Biochemist: The target is a bacterial transcription regulator PadR N-terminal domain-containing protein: MNIEDWKSQLKRGTLEFCILLLIQSEPSYGYGIISKLEQYPIVAAKENTIYPLLRRLLKEGYIDANWREGTEGLPPRKYYSLTEKGLEYISAMSKEWTNLVCSIEALKGGASWTKD

The starting nanobody, numbered sequentially along its chain, is: QVQLQESGGGLVQAGGSLRLSCAASGNTSSIIISGWYRQAPGKEREFVASIFSNGRTGYADSVKGRFTISRDNAKNTVYLQMNSLKPEDTAVYYCAVILSDSDLDDDGAYYWGQGTQVTVSS

The predicted pose of the binder on its target:
């Protein structure tokens, strides 16, 4: 049994949600997302993981992408932003995350939360 | 499916001018951004200038006011007018374009030219 394997499974199951939360807070480009996720080691990921996820989110209509001129002498970047479908998906994922956390906390504390 | 050919590089004294050209061929109607990057020996490739299909331009801080990017749509050619050249502008200059594809590649996929050497002597 390897805790690193379990952490990897948690990352695979949550990384999409983390990406969408970052994009919700502000429009973001791919390297910007990678850089921001480095602040959260359990969900940090590199280009070969992040870009395929962004492509899938685009294809499924949860995000849009637009090229923008750079600010302050920076090159043009492809920025991602949420669609209406993406906002609805984040709302649904947030509710299910709360459900999961509550369930796990109940299990850690035992089964006394149910009534007689 | 886009090919880029740079020209106009060479040796010039500090304070001089050069004009670089980048002629595009192939699927040029899909180009949404054209630009110039440069790479000096021992350094990473850095952004110089960009021009969008709608005519908007952007410049690195180090070249603002000295370099001008422009486009001739009839010739599918992008130009970089470089004035007041300094020794630190010495580099290989690369033309780059971004296509309006939806799915082909990674984000920010660039098609690159082979580069043209610019050397600015004191």
């Amino acid at each position: 049994m390897n805790i690193e394997d379990w952490k990897s499974q948690l990352k695979r199951g949550t990384l999409e949600f983390c990406i969408l939360l970052l994009i919700q807070s502000e429009p973001s480009y791919g390297y910007g997302i990678i850089s921001k996720l480095e602040q959260y080691p359990i969900v940090a990921a590199k280009e070969n993981t992040i870009y395929p996820l962004l492509r899938r989110l685009l294809k499924e209509g949860y995000i849009d992408a637009n090229w923008r001129e750079g600010t302050e002498g920076l090159p043009p970047r492809k920025y991602y932003s949420l669609t209406e479908k993406g906002l609805e998906y984040i709302s649904a994922m947030s509710k299910e995350w709360t459900n999961l956390v509550c369930s796990i906390e109940a299990l850690k504390g035992g089964a006394s939360w149910t009534k007689d | 499916q886009v090919q880029l050919q740079e020209s106009g590089g060479g040796l010039v004294q500090a304070g001089g001018s050069l004009r670089l050209s980048c002629a595009a061929s192939g699927n040029t109607s899909s180009i949404i951004i054209s630009g110039w990057y440069r790479q000096a020996p021992g350094k990473e490739r850095e952004f110089v200038a960009s021009i969008f299909s709608n005519g908007r331009t952007g410049y690195a801080d180090s070249v603002k006011g000295r370099f001008t990017i422009s486009r001739d749509n009839a010739k599918n050619t992008v130009y970089l007018q470089m004035n007041s050249l300094k020794p630190e502008d010495t580099a290989v200059y690369y033309c780059a374009v971004i296509l309006s594809d939806s799915d082909l590649d990674d984000d920010g996929a660039y098609y690159w030219g082979q580069g043209t050497q610019v050397t600015v002597s004191s």

Structural biologist: Every structure and every effect on binding here comes from prediction, not measurement.

Biochemist: What does S50G, in the binder's CDR2, do?

Structural biologist: It is predicted to weaken binding. The serine rests against P76 in a target loop, whereas the glycine variant has no reliable pose. Removing the side chain probably takes away support for that loop. The starting design remains the parent.

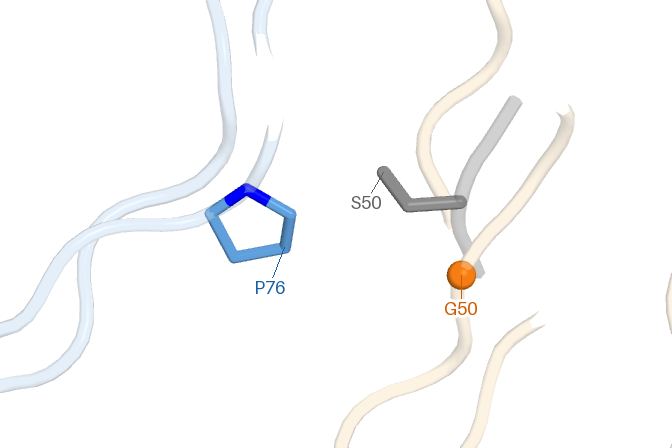
S50G beside target P76, with the old side chain in gray, the new one in orange and target residues in blue. In every panel, a dashed line is a polar contact in that particular model; the text follows the consensus of the predictions, so the two can differ.

Biochemist: And S50Y/D105P, which also alters CDR3?

Structural biologist: The calculation favors it, and it becomes the parent. Y50 extends beyond target P76 to E69 and P75, and hydrogen-bonds to the backbone of G70. D105 has no consistent partner, but P105 lies against Y51 on a target helix. Both changes pair a proline with an aromatic ring, often a good fit, though their contributions cannot be separated.

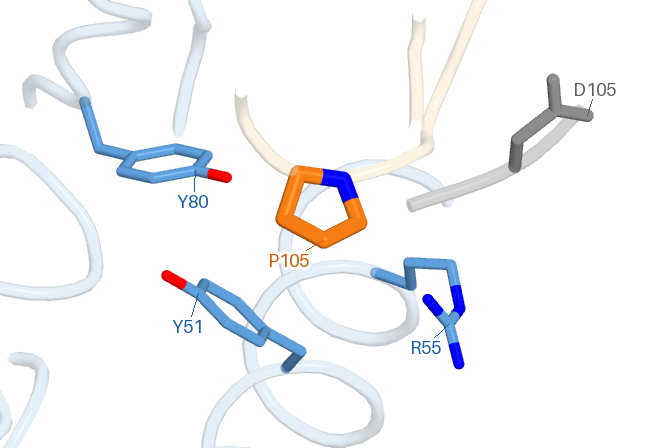
D105P near target Y51, R55 and Y80, with the old binder superimposed on the new pose.

Biochemist: How does Y50P/I98R fare?

Structural biologist: It is predicted to be very damaging, and no trustworthy pose emerges. Proline lacks tyrosine's reach and may distort the binder's strand. In CDR3, arginine puts a charge where I98 makes a nonpolar contact with W67 on a target strand. Either could be responsible.

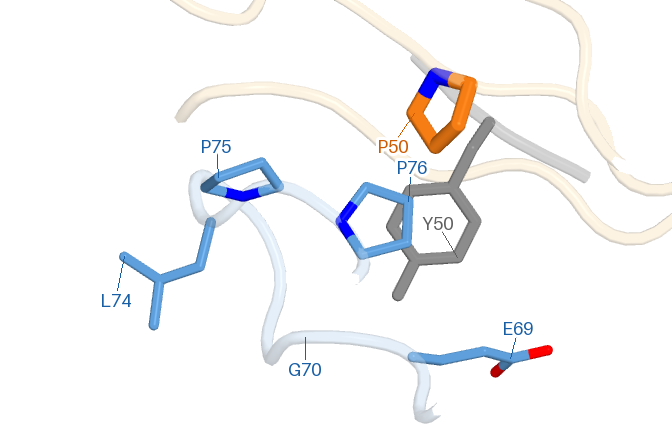
Y50P beside target E69, G70, L74, P75 and P76.

Biochemist: What about D103W/D106L, both in CDR3?

Structural biologist: This variant is expected to be a weaker binder. In the parent, D103 touches target R55, while D106 forms a salt bridge with R77 and a hydrogen bond to the K78 backbone. Leucine can make neither bond, and tryptophan may be too bulky, but the variant's placement is too uncertain to tell.

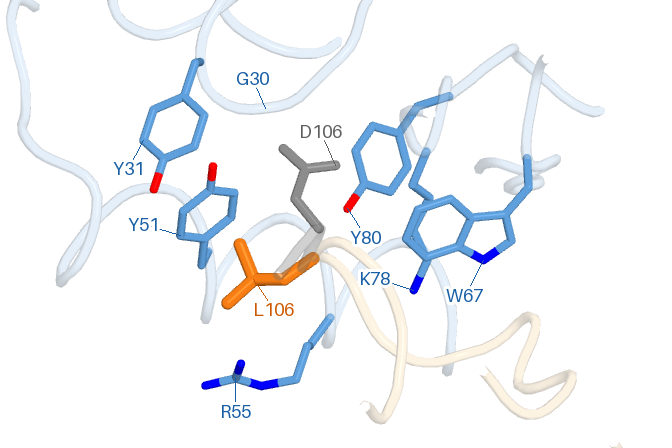
D106L near target Y51, R55 and K78, with the variant superimposed on the parent's pose.

Biochemist: Suppose the change is I33L/D107L?

Structural biologist: Predicted binding is far worse, with no dependable pose. I33, in CDR1, contacts both W67 and P76 of the target, whereas D107, in CDR3, has no regular partner. Leucine's different branching may fit poorly at 33, or the aspartate may help shape CDR3.

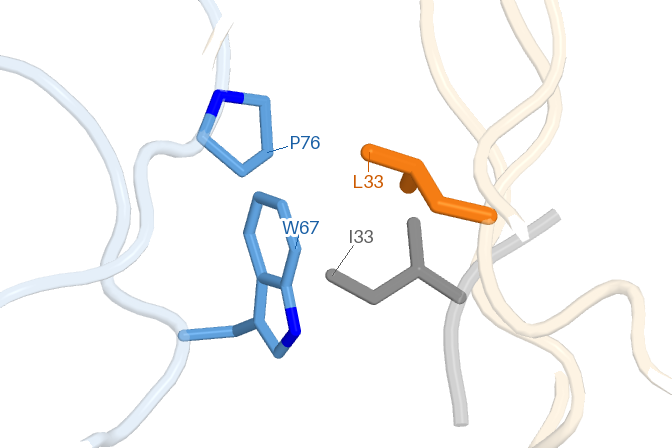
I33L beside target W67 and P76.

Biochemist: What happens with Y59W/D106Y?

Structural biologist: The calculation disfavors it. Position 59, in CDR2, only grazes target G73 with either ring. Y106 leans on target Y51 but gives up the aspartate's bonds to R77 and K78. Binder P105 gains a backbone hydrogen bond to target Y80, while binder D103 and A109 lose touch with R55 and W67. The new contacts apparently do not repay the losses.

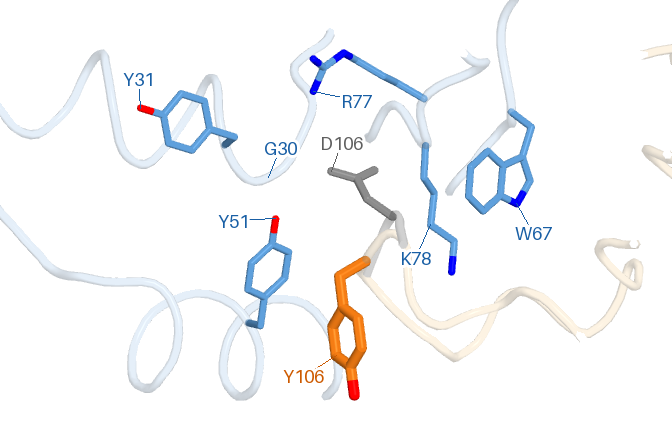
D106Y near target Y51, R77 and K78.

Biochemist: And I98V alone?

Structural biologist: It is predicted to strengthen binding and is carried forward. Valine, one carbon smaller, still touches target W67, and binder Y110 now joins it there. Binder D106 also trades its hydrogen bond to the K78 backbone for one to target Y51. The smaller side chain may let CDR3 settle more closely around the tryptophan.

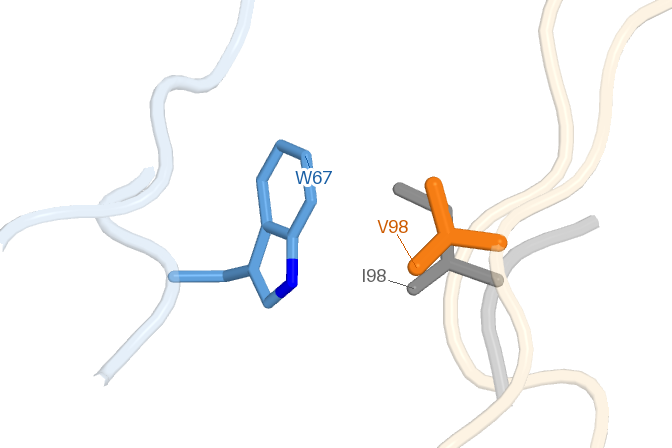
I98V beside target W67.

Biochemist: What does I33L/Y110M give?

Structural biologist: A much weaker binder is expected. L33 keeps target W67 and P76, and M110, in CDR3, keeps W67. Binder A109 loses W67, while F52 picks up target R68. These shifts hardly explain so large an effect. Both variants containing I33L do badly, which casts suspicion on it without isolating it.

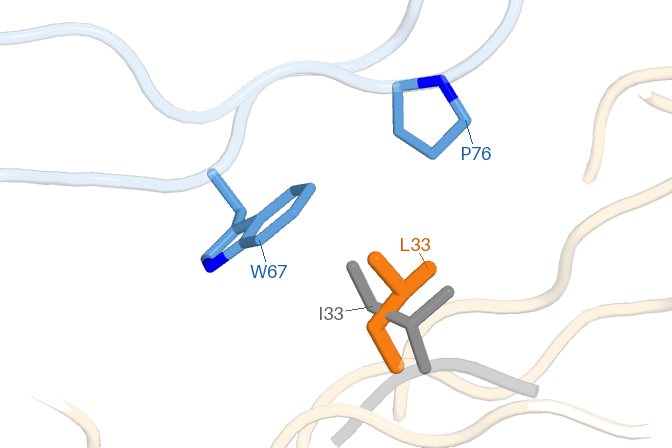
I33L next to target W67 and P76.

Biochemist: How about Y50L/S102D?

Structural biologist: It is strongly disfavored by the calculation, which finds no convincing pose. Leucine lacks the ring that covers target E69 and P76 and the hydroxyl that reaches G70. S102, in CDR3, bonds to target K78 through its backbone, which aspartate could also do, although the added charge might disturb an already acidic loop.

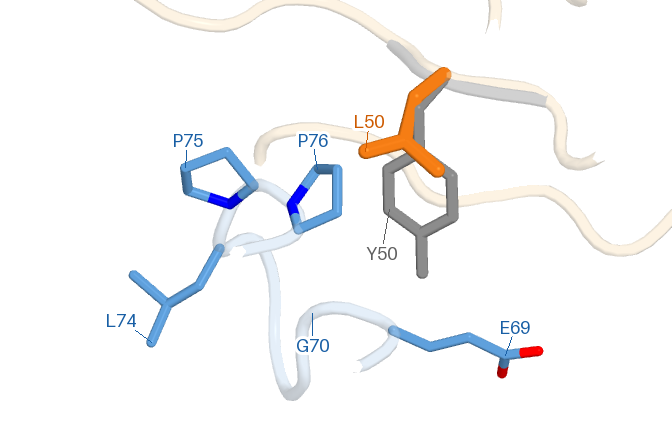
Y50L near target E69, G70 and P76, with the variant superimposed on the parent's pose.

Biochemist: And exchanging neighbors in CDR3, D103L/L104D?

Structural biologist: That is predicted to be advantageous, giving a new parent. The salt bridge to target R55 passes from D103 to D104, and position 104 keeps its backbone hydrogen bond to K78. L103 now lies along R55, L58 and K59 on the target helix. The exchange seems to preserve the charge pair while placing leucine against another leucine and the aliphatic stems of two basic residues.

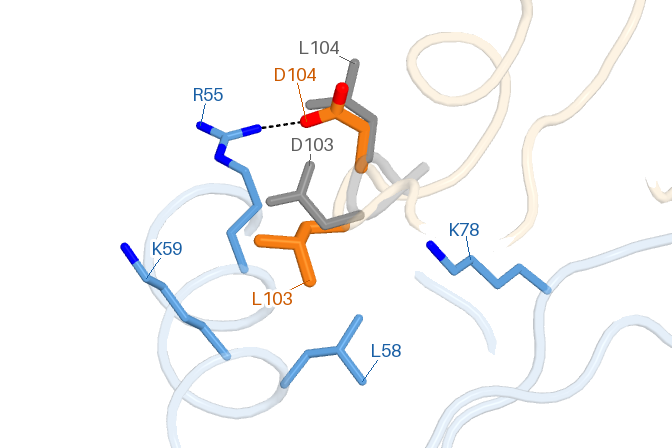
D103L/L104D beside target R55, L58, K59 and K78.

Biochemist: What follows from S102R/L103M?

Structural biologist: It is predicted to bind worse. R102 retains the backbone bond to target K78 but gains nothing with its side chain. M103 touches L58 and K59 but not R55. Flexible methionine may fit the helix less snugly, or arginine may be unwelcome near so many positive target residues.

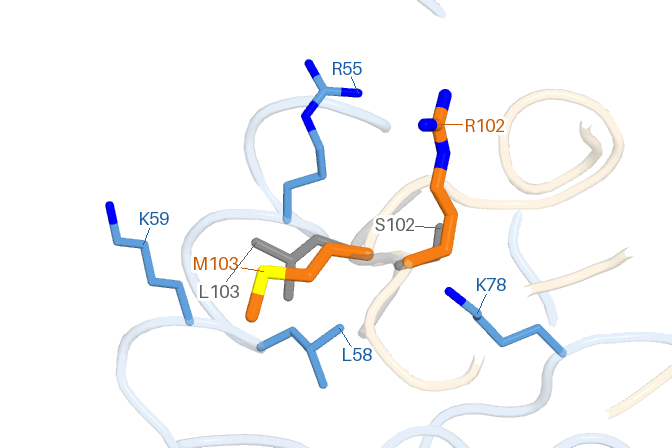
S102R/L103M beside target R55, L58, K59 and K78.

Biochemist: What about phenylalanine at two sites, Y50F/L103F?

Structural biologist: Binding is predicted to weaken. F50 still meets target E69 and P76, F103 still meets R55, L58 and K59, and framework K64 even gains a salt bridge to target E72. The contacts do not account for the outcome.

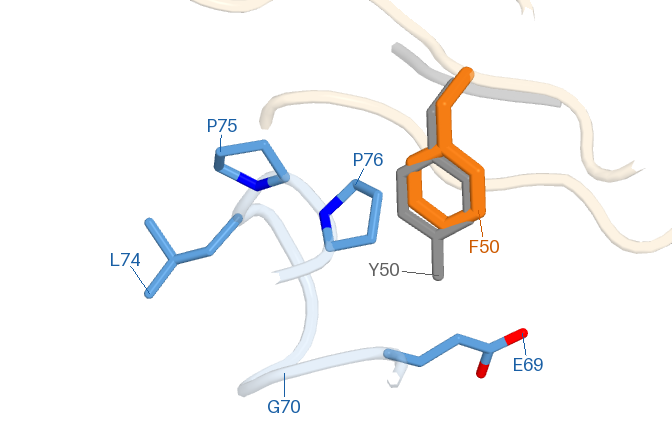
Y50F beside target E69, G70, L74, P75 and P76.

Biochemist: And R56Y, in CDR2?

Structural biologist: This single change is predicted to be severely damaging. Tyrosine still touches target E69 but cannot replace arginine's salt bridge. Binder Y50 also loses E69, and L103 loses target L58 and K59. The charge pair therefore seems to help position the whole binder.

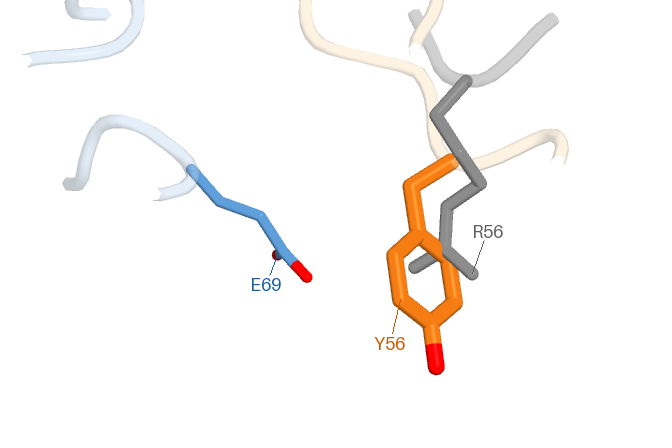
R56Y beside target E69.

Biochemist: How does D101S/G108K, in CDR3, come out?

Structural biologist: It is expected to be a stronger binder and takes over as parent. Position 101 has no lasting target contact before or after. G108 has none either, but K108 forms a salt bridge with target E47 and lies against Y51. Those contacts are a plausible cause, though removing the charge at 101 may also help.

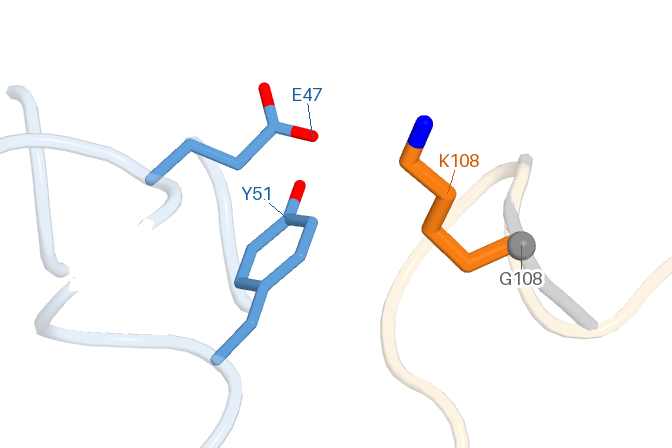
G108K beside target E47 and Y51.

Biochemist: Then what does K108L do?

Structural biologist: It is predicted to be tolerated, with essentially no difference, so the parent keeps lysine. Leucine loses the salt bridge to target E47 but preserves the contact with Y51. This suggests that covering the tyrosine with an aliphatic chain is enough, and that the charge is dispensable.

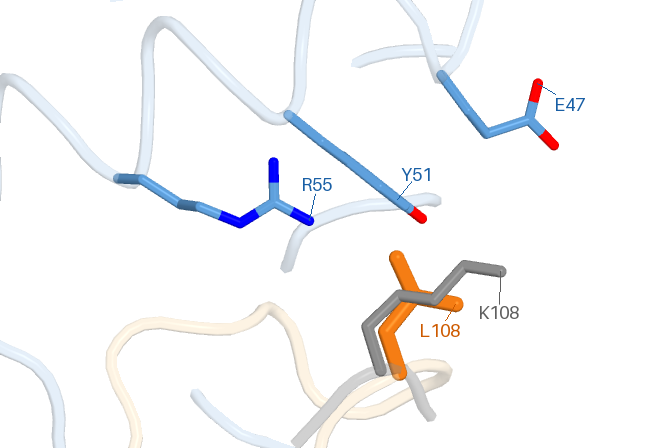
K108L near target E47, Y51 and R55.

Biochemist: And V98G/L103I?

Structural biologist: The variant is predicted to bind much worse. G98 scarcely reaches target W67, and I103 contacts R55 and L58 where the parent's leucine contacts L58 and K59. Glycine probably leaves a gap beside the tryptophan and loosens CDR3, although isoleucine may share the blame.

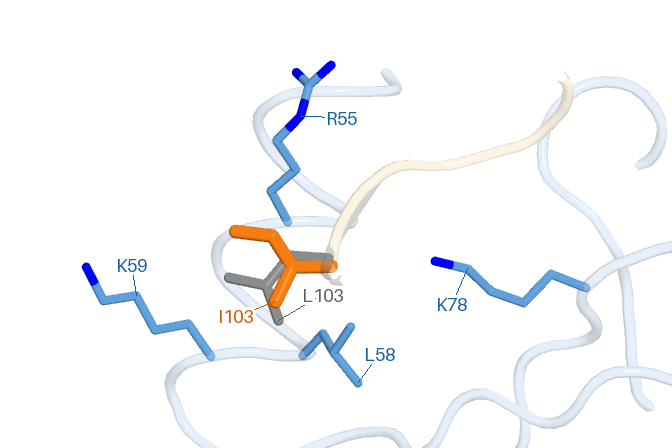
L103I beside target R55, L58, K59 and K78.

Biochemist: What about F52E/P105L?

Structural biologist: The calculation heavily disfavors it and yields no credible pose. F52, in CDR2, spans target W67, E69 and P76, so glutamate both removes a ring and puts a negative charge near E69. P105 rests on target Y51 and L54, and leucine would give up its backbone rigidity. Both are plausible costs.

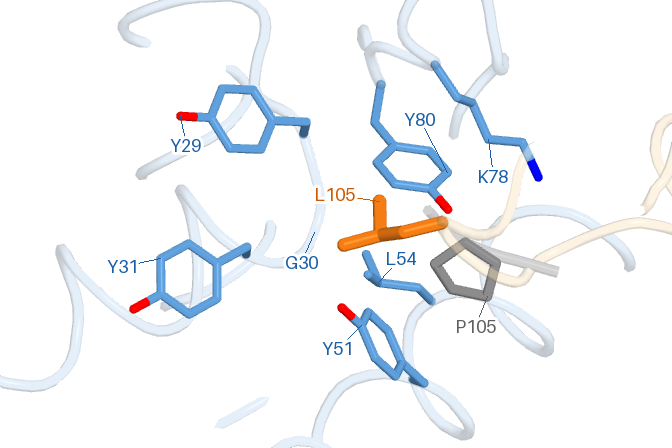
P105L near target Y51, L54, K78 and Y80.

Biochemist: Which design is best overall?

Structural biologist: The one carrying S50Y/I98V/D101S/D103L/L104D/D105P/G108K. It has a confidently modelled interface and is predicted to bind far better than the start. Its sequence is: QVQLQESGGGLVQAGGSLRLSCAASGNTSSIIISGWYRQAPGKEREFVAYIFSNGRTGYADSVKGRFTISRDNAKNTVYLQMNSLKPEDTAVYYCAVVLSSSLDPDDKAYYWGQGTQVTVSS

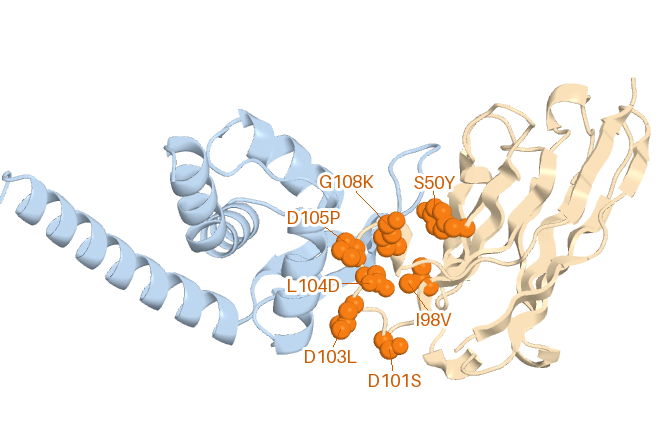
The final complex, with the target in pale blue, the binder in pale orange and side chains that differ from the start as orange spheres.

Biochemist: So what does this target want from a binder?

Structural biologist: The predictions favor nonpolar and aromatic side chains around target W67, supplied by binder I32, I33, F52, V98, A109 and Y110, with valine preferred to isoleucine at 98. The target's adjoining loop is covered by binder F47, Y50 and F52, and its E69 calls for a positive partner, R56.

Along the target helix, they favor binder L103 against L58 and K59, an acidic D104 opposite R55, and P105 against Y51 and L54. Binder D106 hydrogen-bonds to target Y51 and the backbone of G30 and Y31, while the backbone at 102 and 104 holds target K78. At 108, either lysine or leucine serves to cover Y51.

The clearest things to avoid are losing the salt bridge at 56 and stripping position 50 down to glycine. Paired changes also argue, less decisively, against leucine at 33, charge at 52 or 98, glycine at 98, and replacing Y50, L103, P105 or D106.